User: A helix-borne glutamate, met by both antibody chains, stands out at this site on a Hyphomicrobium anti-sigma factor NepR domain-containing protein.

Target: MSEQMGGSDIAELVQQMEQSEDDPRHCYALVKQRISEYRQMGQDIPDDLARMERSLMVECLQQSQGR

Starting antibody Fv: VH: QVQLVQSGAEVKKPGASVKVSCKASGYTFILYLMHWVRQAPGQGLEWMGRIVVFSGETKYAPRLQDRVTMTRDTSTSTVYMELSSLRSEDTAVYYCARLKSGRNSAYWGQGTTVTVSS VL: DVVMTQSPLSLPVTLGQPASISCKSSQSLVDSNGNTYLHWFQQRPGQSPRRLIYKVSNRDSGVPDRFSGSGSGTDFTLKISRVEAEDVGVYYCMQKLQEPLTFGQGTRLEIK

Structure prediction before any mutation:
Amino acid sequence: MSEQMGGSDIAELVQQMEQSEDDPRHCYALVKQRISEYRQMGQDIPDDLARMERSLMVECLQQSQGR
Amino acid sequence: QVQLVQSGAEVKKPGASVKVSCKASGYTFILYLMHWVRQAPGQGLEWMGRIVVFSGETKYAPRLQDRVTMTRDTSTSTVYMELSSLRSEDTAVYYCARLKSGRNSAYWGQGTTVTVSS
Amino acid sequence: DVVMTQSPLSLPVTLGQPASISCKSSQSLVDSNGNTYLHWFQQRPGQSPRRLIYKVSNRDSGVPDRFSGSGSGTDFTLKISRVEAEDVGVYYCMQKLQEPLTFGQGTRLEIK
Repeated sequence: MSEQMGGSDIAELVQQMEQSEDDPRHCYALVKQRISEYRQMGQDIPDDLARMERSLMVECLQQSQGR
Repeated sequence: QVQLVQSGAEVKKPGASVKVSCKASGYTFILYLMHWVRQAPGQGLEWMGRIVVFSGETKYAPRLQDRVTMTRDTSTSTVYMELSSLRSEDTAVYYCARLKSGRNSAYWGQGTTVTVSS
Repeated sequence: DVVMTQSPLSLPVTLGQPASISCKSSQSLVDSNGNTYLHWFQQRPGQSPRRLIYKVSNRDSGVPDRFSGSGSGTDFTLKISRVEAEDVGVYYCMQKLQEPLTFGQGTRLEIK
């Protein structure tokens, strides 16, 4: 399985995130939707996408607890 | 308190290369792009390119594509811009910037003056 | 590339009077979701640029309400209702719909 098969998905997500509000929950939802698509097709989630999801989840938790 | 802190001023001769650093703090570094923009004396702003910090993927302005390289080091939260084969017209202030399109999402470094002279 | 054209390039203004800066793009800046990626930056003398307005008409926090943006499609305007001494500097429009990102030439605002 190749990391390159998810490359255009990552680039597309990065552009969506770049154009959105600086709200990690919004960005997190975009990434989670893409991960859900991989799971529905029975495909392994690309490492880069999984790392991005984890980073956004941590940021969301920090914002929900901190001001 | 997003901060982008750039390396100090550089004086270079034509034909040399310069590498400017930009250290980010106050946000989750890998979740954002970093852009580089330069400004020649008395001139406007010129976009040089950007790096996807997460993956290292880059896109450069076509005018500079043959001479510019952008890299990052996630362990130090630092982005680098290297410009090779310097010419006098490369004399400029070089800025790193986070230019996300949402509210309160644009931040600029303090700028790095690069002077190319013989 | 999207060409951004500002006018005027030099704008002397009497203190307390309004100012208006035009920015035109060579193609529409609207994406498939209806968002328009036209932003305005201010650069005070000796400083880094600072964003004032994002997506045509939205002020960033801390930007005085005397600054307003308007326009659609390819024609955009930045207005300052009453110019103050601290507004001296160069103003740039920028499109962020597609790469390469491109700026207008800049409008230099001065108090006359």

Model: That is Glu18. Every structure and binding effect here is predicted, not measured. Binder residues carry H: (heavy) or L: (light), target residues have no prefix, and numbering is sequential along each chain.

User: How does phenylalanine in place of H:Leu31 alter the interaction?

Model: The predicted interaction is enhanced, making this variant the incumbent, the best so far. In CDR-H1, leucine touches Met52 and Leu56; the ring spans Ser55, Leu56 and Glu59, perhaps covering more of that helix.

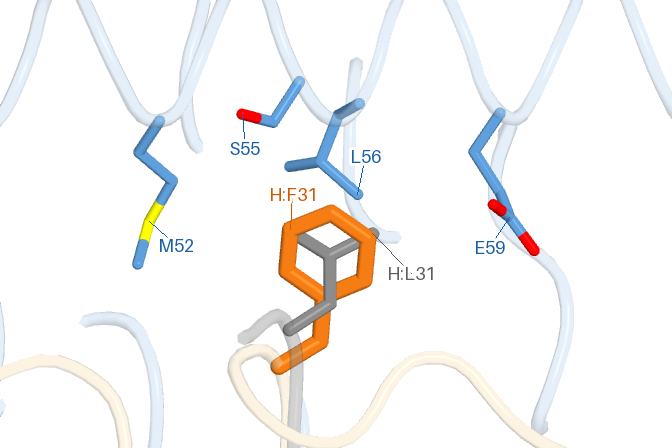
Phenylalanine (orange) in place of H:Leu31 (gray), with target Met52, Ser55, Leu56 and Glu59 (blue). Here and below, any dashes link polar atoms that lie close in one sampled model; a bond that most other predictions lack is treated as absent in the text.

User: Would leucine in place of H:Phe31, plus isoleucine in place of H:Leu33, compromise the hold?

Model: Yes, it is predicted to loosen, so the incumbent stays. H:Leu31 reaches only Leu56, while H:Ile33 adds Gln15 to Val14 and Glu18. Lost ring packing or isoleucine's branching could be responsible.

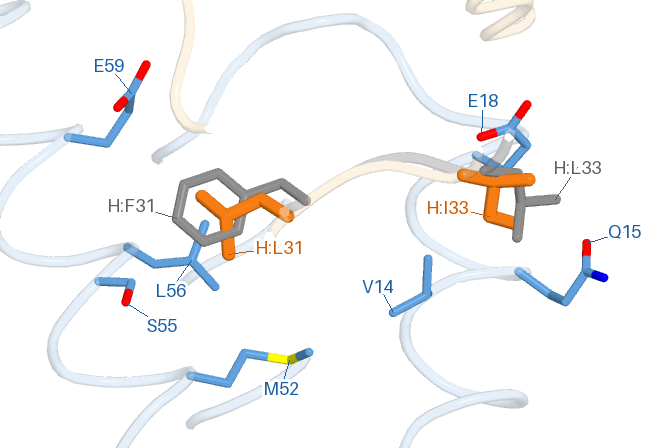
Leucine at H:31 and isoleucine at H:33, with Val14, Glu18 and Leu56.

User: True or false: leucine in place of H:Gly102 weakens binding.

Model: True, predicted binding is far weaker, and the swap is dropped. This CDR-H3 glycine grazes Ser20 and Glu21. Leucine yields no reliable pose; the loop may need glycine's smallness or flexibility.

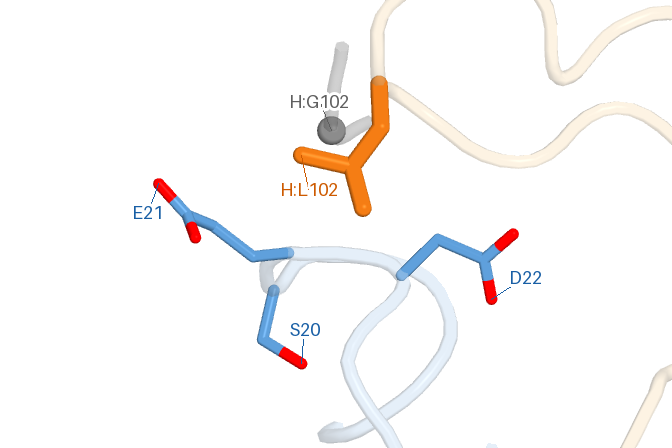
Leucine at H:102, with Ser20, Glu21 and Asp22.

User: How do valines in place of H:Phe54 and H:Ser55 alter the interaction?

Model: The modelled interaction is enhanced, and both carry forward. In CDR-H2, H:Val54 keeps Asp48 and Met52 but releases Ile10 and Arg51. H:Val55 adds Gly7, Ala11 and Asp48 to serine's Ile10 contact. Compact nonpolar groups plausibly suit this helical surface, though neither swap is isolated.

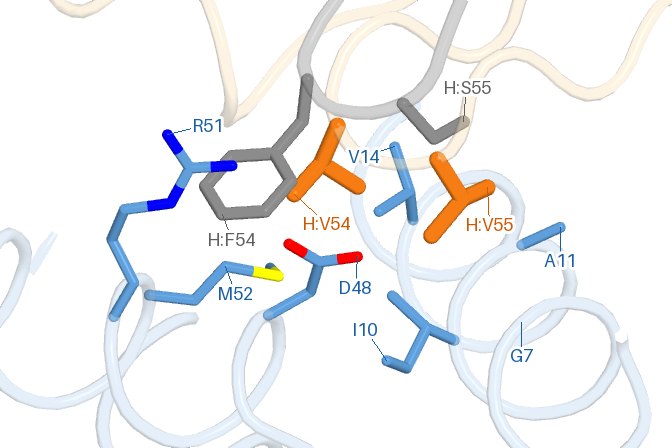
Valines at H:54 and H:55, with Ile10, Ala11, Asp48 and Met52.

User: Would tryptophan in place of H:Leu33, plus asparagine in place of L:Leu97, compromise the hold?

Model: Yes, severely in the prediction; neither is kept. H:Leu33 rests against Val14 and Glu18, while L:Leu97 skims Gln19. The variant cannot be placed reliably, so crowding by tryptophan is only a guess.

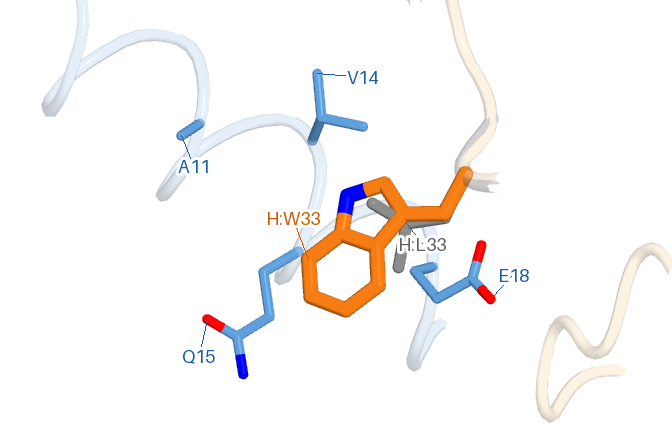
Tryptophan at H:33, with Val14, Gln15 and Glu18.

User: True or false: valine in place of H:Phe31 weakens binding.

Model: False; computed binding barely shifts, and phenylalanine stays. The incumbent's ring touches Met52, Ser55, Leu56 and Glu59. Valine retains the hydrophobic pair, Met52 and Leu56, which may suffice.

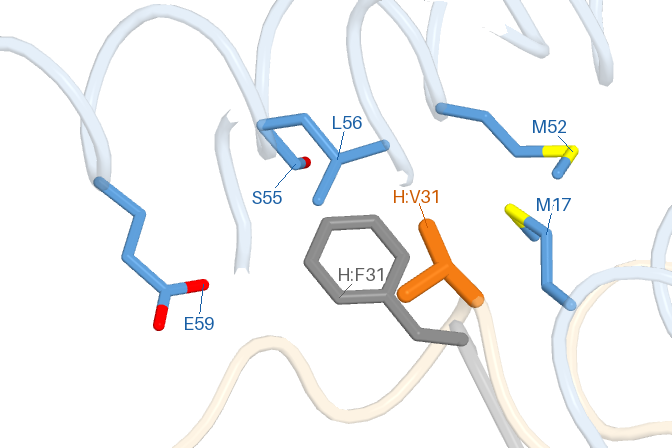
Valine at H:31, with Met52, Ser55 and Leu56.

User: How does alanine in place of H:Leu33 alter the interaction?

Model: The predicted interaction is greatly diminished, so leucine remains. No dependable pose emerges, but a methyl group is probably too short to replace leucine against Val14 and Glu18.

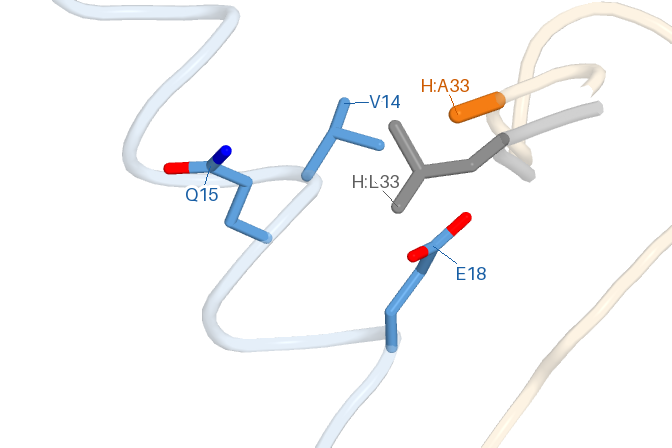
Alanine at H:33, with Val14, Gln15 and Glu18.

User: Would arginine in place of H:Tyr32, plus glycine in place of H:Lys100, compromise the hold?

Model: Yes, a looser hold is expected, and the incumbent stands. Arginine trades tyrosine's hydrogen bond to Asp22 for a salt bridge. Glycine forfeits lysine's Asp22 salt bridge, Met17 backbone bond and most Glu18 packing, perhaps more than arginine repays.

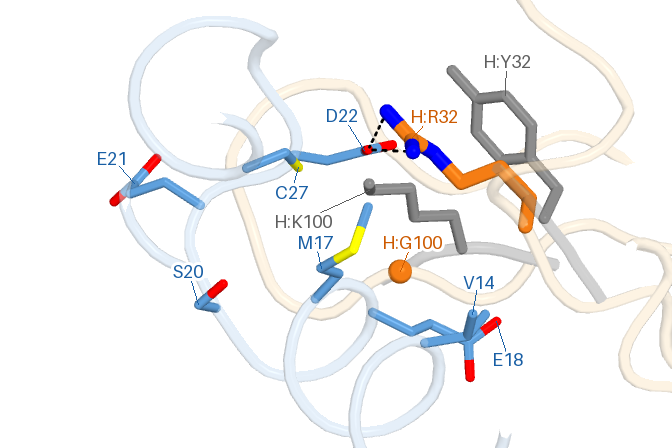
Arginine at H:32 and glycine at H:100, with Met17, Glu18 and Asp22.

User: True or false: arginine in place of H:Lys100, plus alanine in place of H:Ser101, weakens binding.

Model: True, modelled binding weakens; both are dropped. Arginine adds a Glu18 salt bridge, but Gln19 loses hydrogen bonds from serine and L:Lys96. Those losses may outweigh the extra charge pairing.

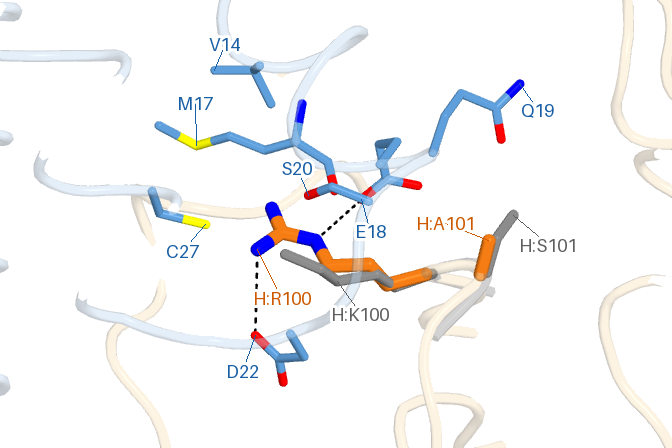
Arginine at H:100 and alanine at H:101, with Glu18, Gln19 and Asp22.

User: How does valine in place of H:Ile30, plus methionine in place of H:Gly102, alter the interaction?

Model: The computed interaction is sharply diminished; neither is kept. Valine loses isoleucine's Arg51 contact. Methionine presses against Ser20, Glu21 and Asp22, while H:Tyr32 and H:Arg98 lose their bonds to Asp22, suggesting that bulk disrupts this polar network.

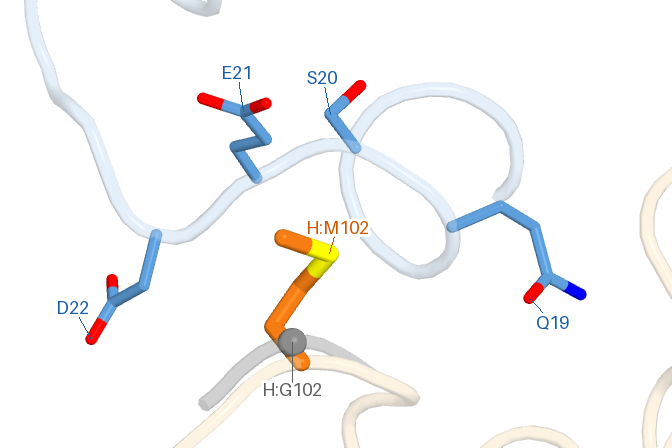
Methionine at H:102, with Ser20, Glu21 and Asp22.

User: Would leucine in place of H:Phe31, plus histidine in place of H:Lys100, compromise the hold?

Model: Unlikely; the predicted hold tightens greatly, and this becomes the incumbent. Leucine exchanges Ser55 and Glu59 for Met17, keeping Met52 and Leu56. Histidine lacks lysine's Asp22 salt bridge but hydrogen-bonds to Glu18's backbone as well as Met17's. H:Ser105 gains a bond to Asp22, and L:Lys55 to Gln19's backbone. Nonpolar packing and hydrogen bonding may both contribute.

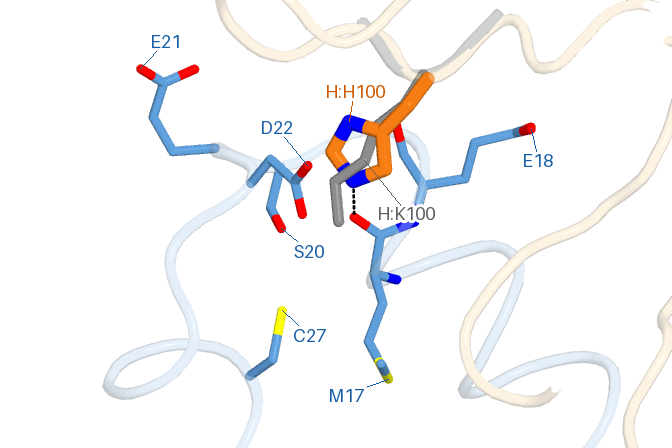
Histidine at H:100, with Met17, Glu18 and Asp22.

User: True or false: asparagine in place of H:Val54, plus glutamine in place of H:Val55, weakens binding.

Model: True, expected binding is much weaker, so the valines stay. Asparagine keeps Asp48 and Met52 and adds Ile10; glutamine bonds to Gly7's backbone but leaves Ala11 and Asp48. Burying amides on this largely nonpolar patch is probably costly.

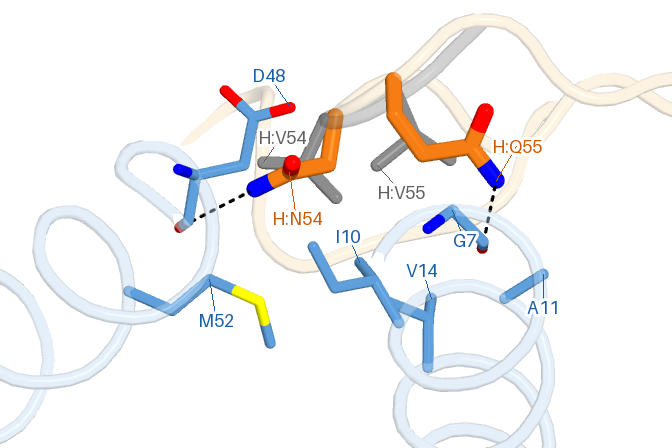
Asparagine at H:54 and glutamine at H:55, with Gly7, Ile10 and Met52.

User: How does aspartate in place of H:Glu57, plus lysine in place of H:His100, alter the interaction?

Model: The predicted interaction is essentially unaltered; the incumbent remains. Either acid touches Ala11. The Glu18 backbone bond from H:100 goes, as do the H:Ser105 and L:Lys55 bonds, while H:Arg103's backbone bonds to Glu21. Histidine alone therefore may not explain the earlier gain.

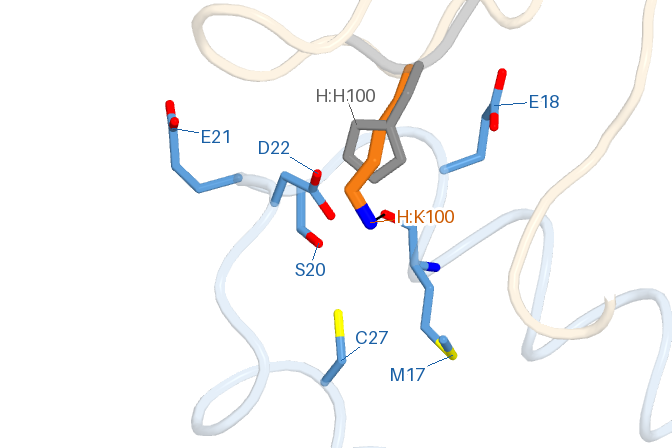
Lysine at H:100, with Met17, Glu18 and Glu21.

User: Would asparagine in place of H:Leu33 compromise the hold?

Model: Unlikely; the modelled hold stays about the same, and leucine is retained. Similarly sized asparagine gives up Val14 and Gln15 but hydrogen-bonds to Glu18, which may compensate.

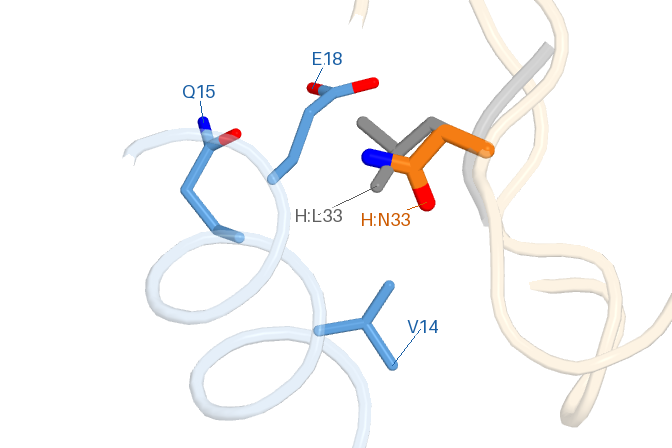
Asparagine at H:33, with Val14, Gln15 and Glu18.

User: True or false: threonine in place of H:Ser101 weakens binding.

Model: True, predicted binding weakens, so serine stays. Threonine keeps serine's Glu18 and Gln19 contacts and adds a bond to Glu18's backbone, so local contacts don't explain it. Elsewhere, H:Tyr32 loses Asp22 and H:Val55 loses Gly7, possibly reflecting a shifted fit.

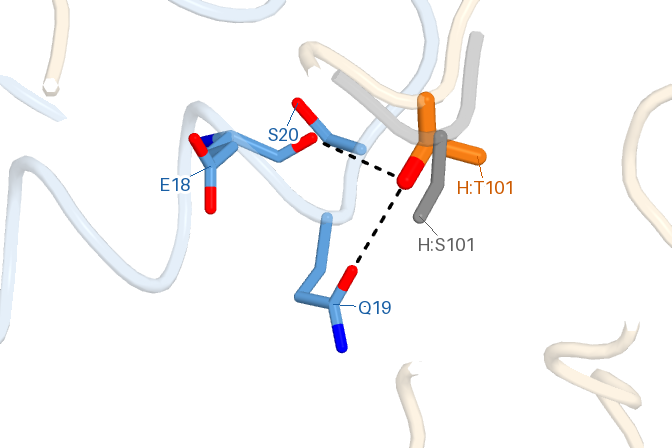
Threonine at H:101, with Glu18, Gln19 and Ser20.

User: Which variant ranks highest overall?

Model: The incumbent with H:Val54, H:Val55 and H:His100, and leucine again at H:31, is predicted to bind far better than the start.

Its sequence: VH: QVQLVQSGAEVKKPGASVKVSCKASGYTFILYLMHWVRQAPGQGLEWMGRIVVVVGETKYAPRLQDRVTMTRDTSTSTVYMELSSLRSEDTAVYYCARLHSGRNSAYWGQGTTVTVSS VL: DVVMTQSPLSLPVTLGQPASISCKSSQSLVDSNGNTYLHWFQQRPGQSPRRLIYKVSNRDSGVPDRFSGSGSGTDFTLKISRVEAEDVGVYYCMQKLQEPLTFGQGTRLEIK

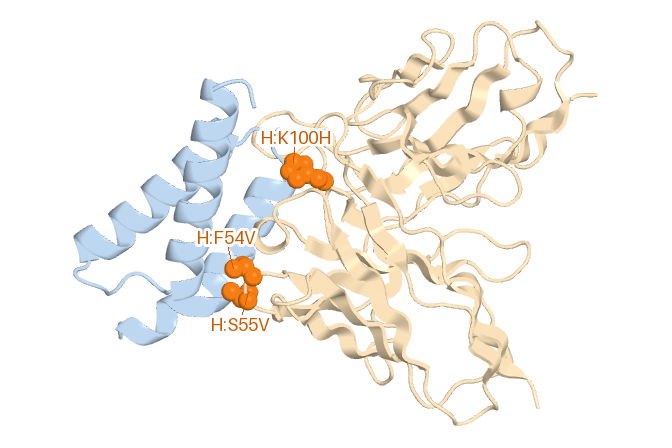
The final complex, target pale blue and binder pale orange, with side chains differing from the start as orange spheres.

User: What does this target want from a binder?

Model: The predictions favor polar partners around Glu18, Gln19 and Asp22: H:His35 and L:Lys96 for Glu18, H:Ser101 for Gln19, H:Tyr32 and H:Arg98 for Asp22, and histidine or lysine at H:100 bonding to the target backbone. Against the helices, they favor a hydrophobic residue at H:31, a medium side chain like leucine or asparagine at H:33, and valines at H:54 and H:55. They disfavor bulk at H:102, threonine at H:101, paired amides at H:54 and H:55, and alanine, or possibly tryptophan, at H:33.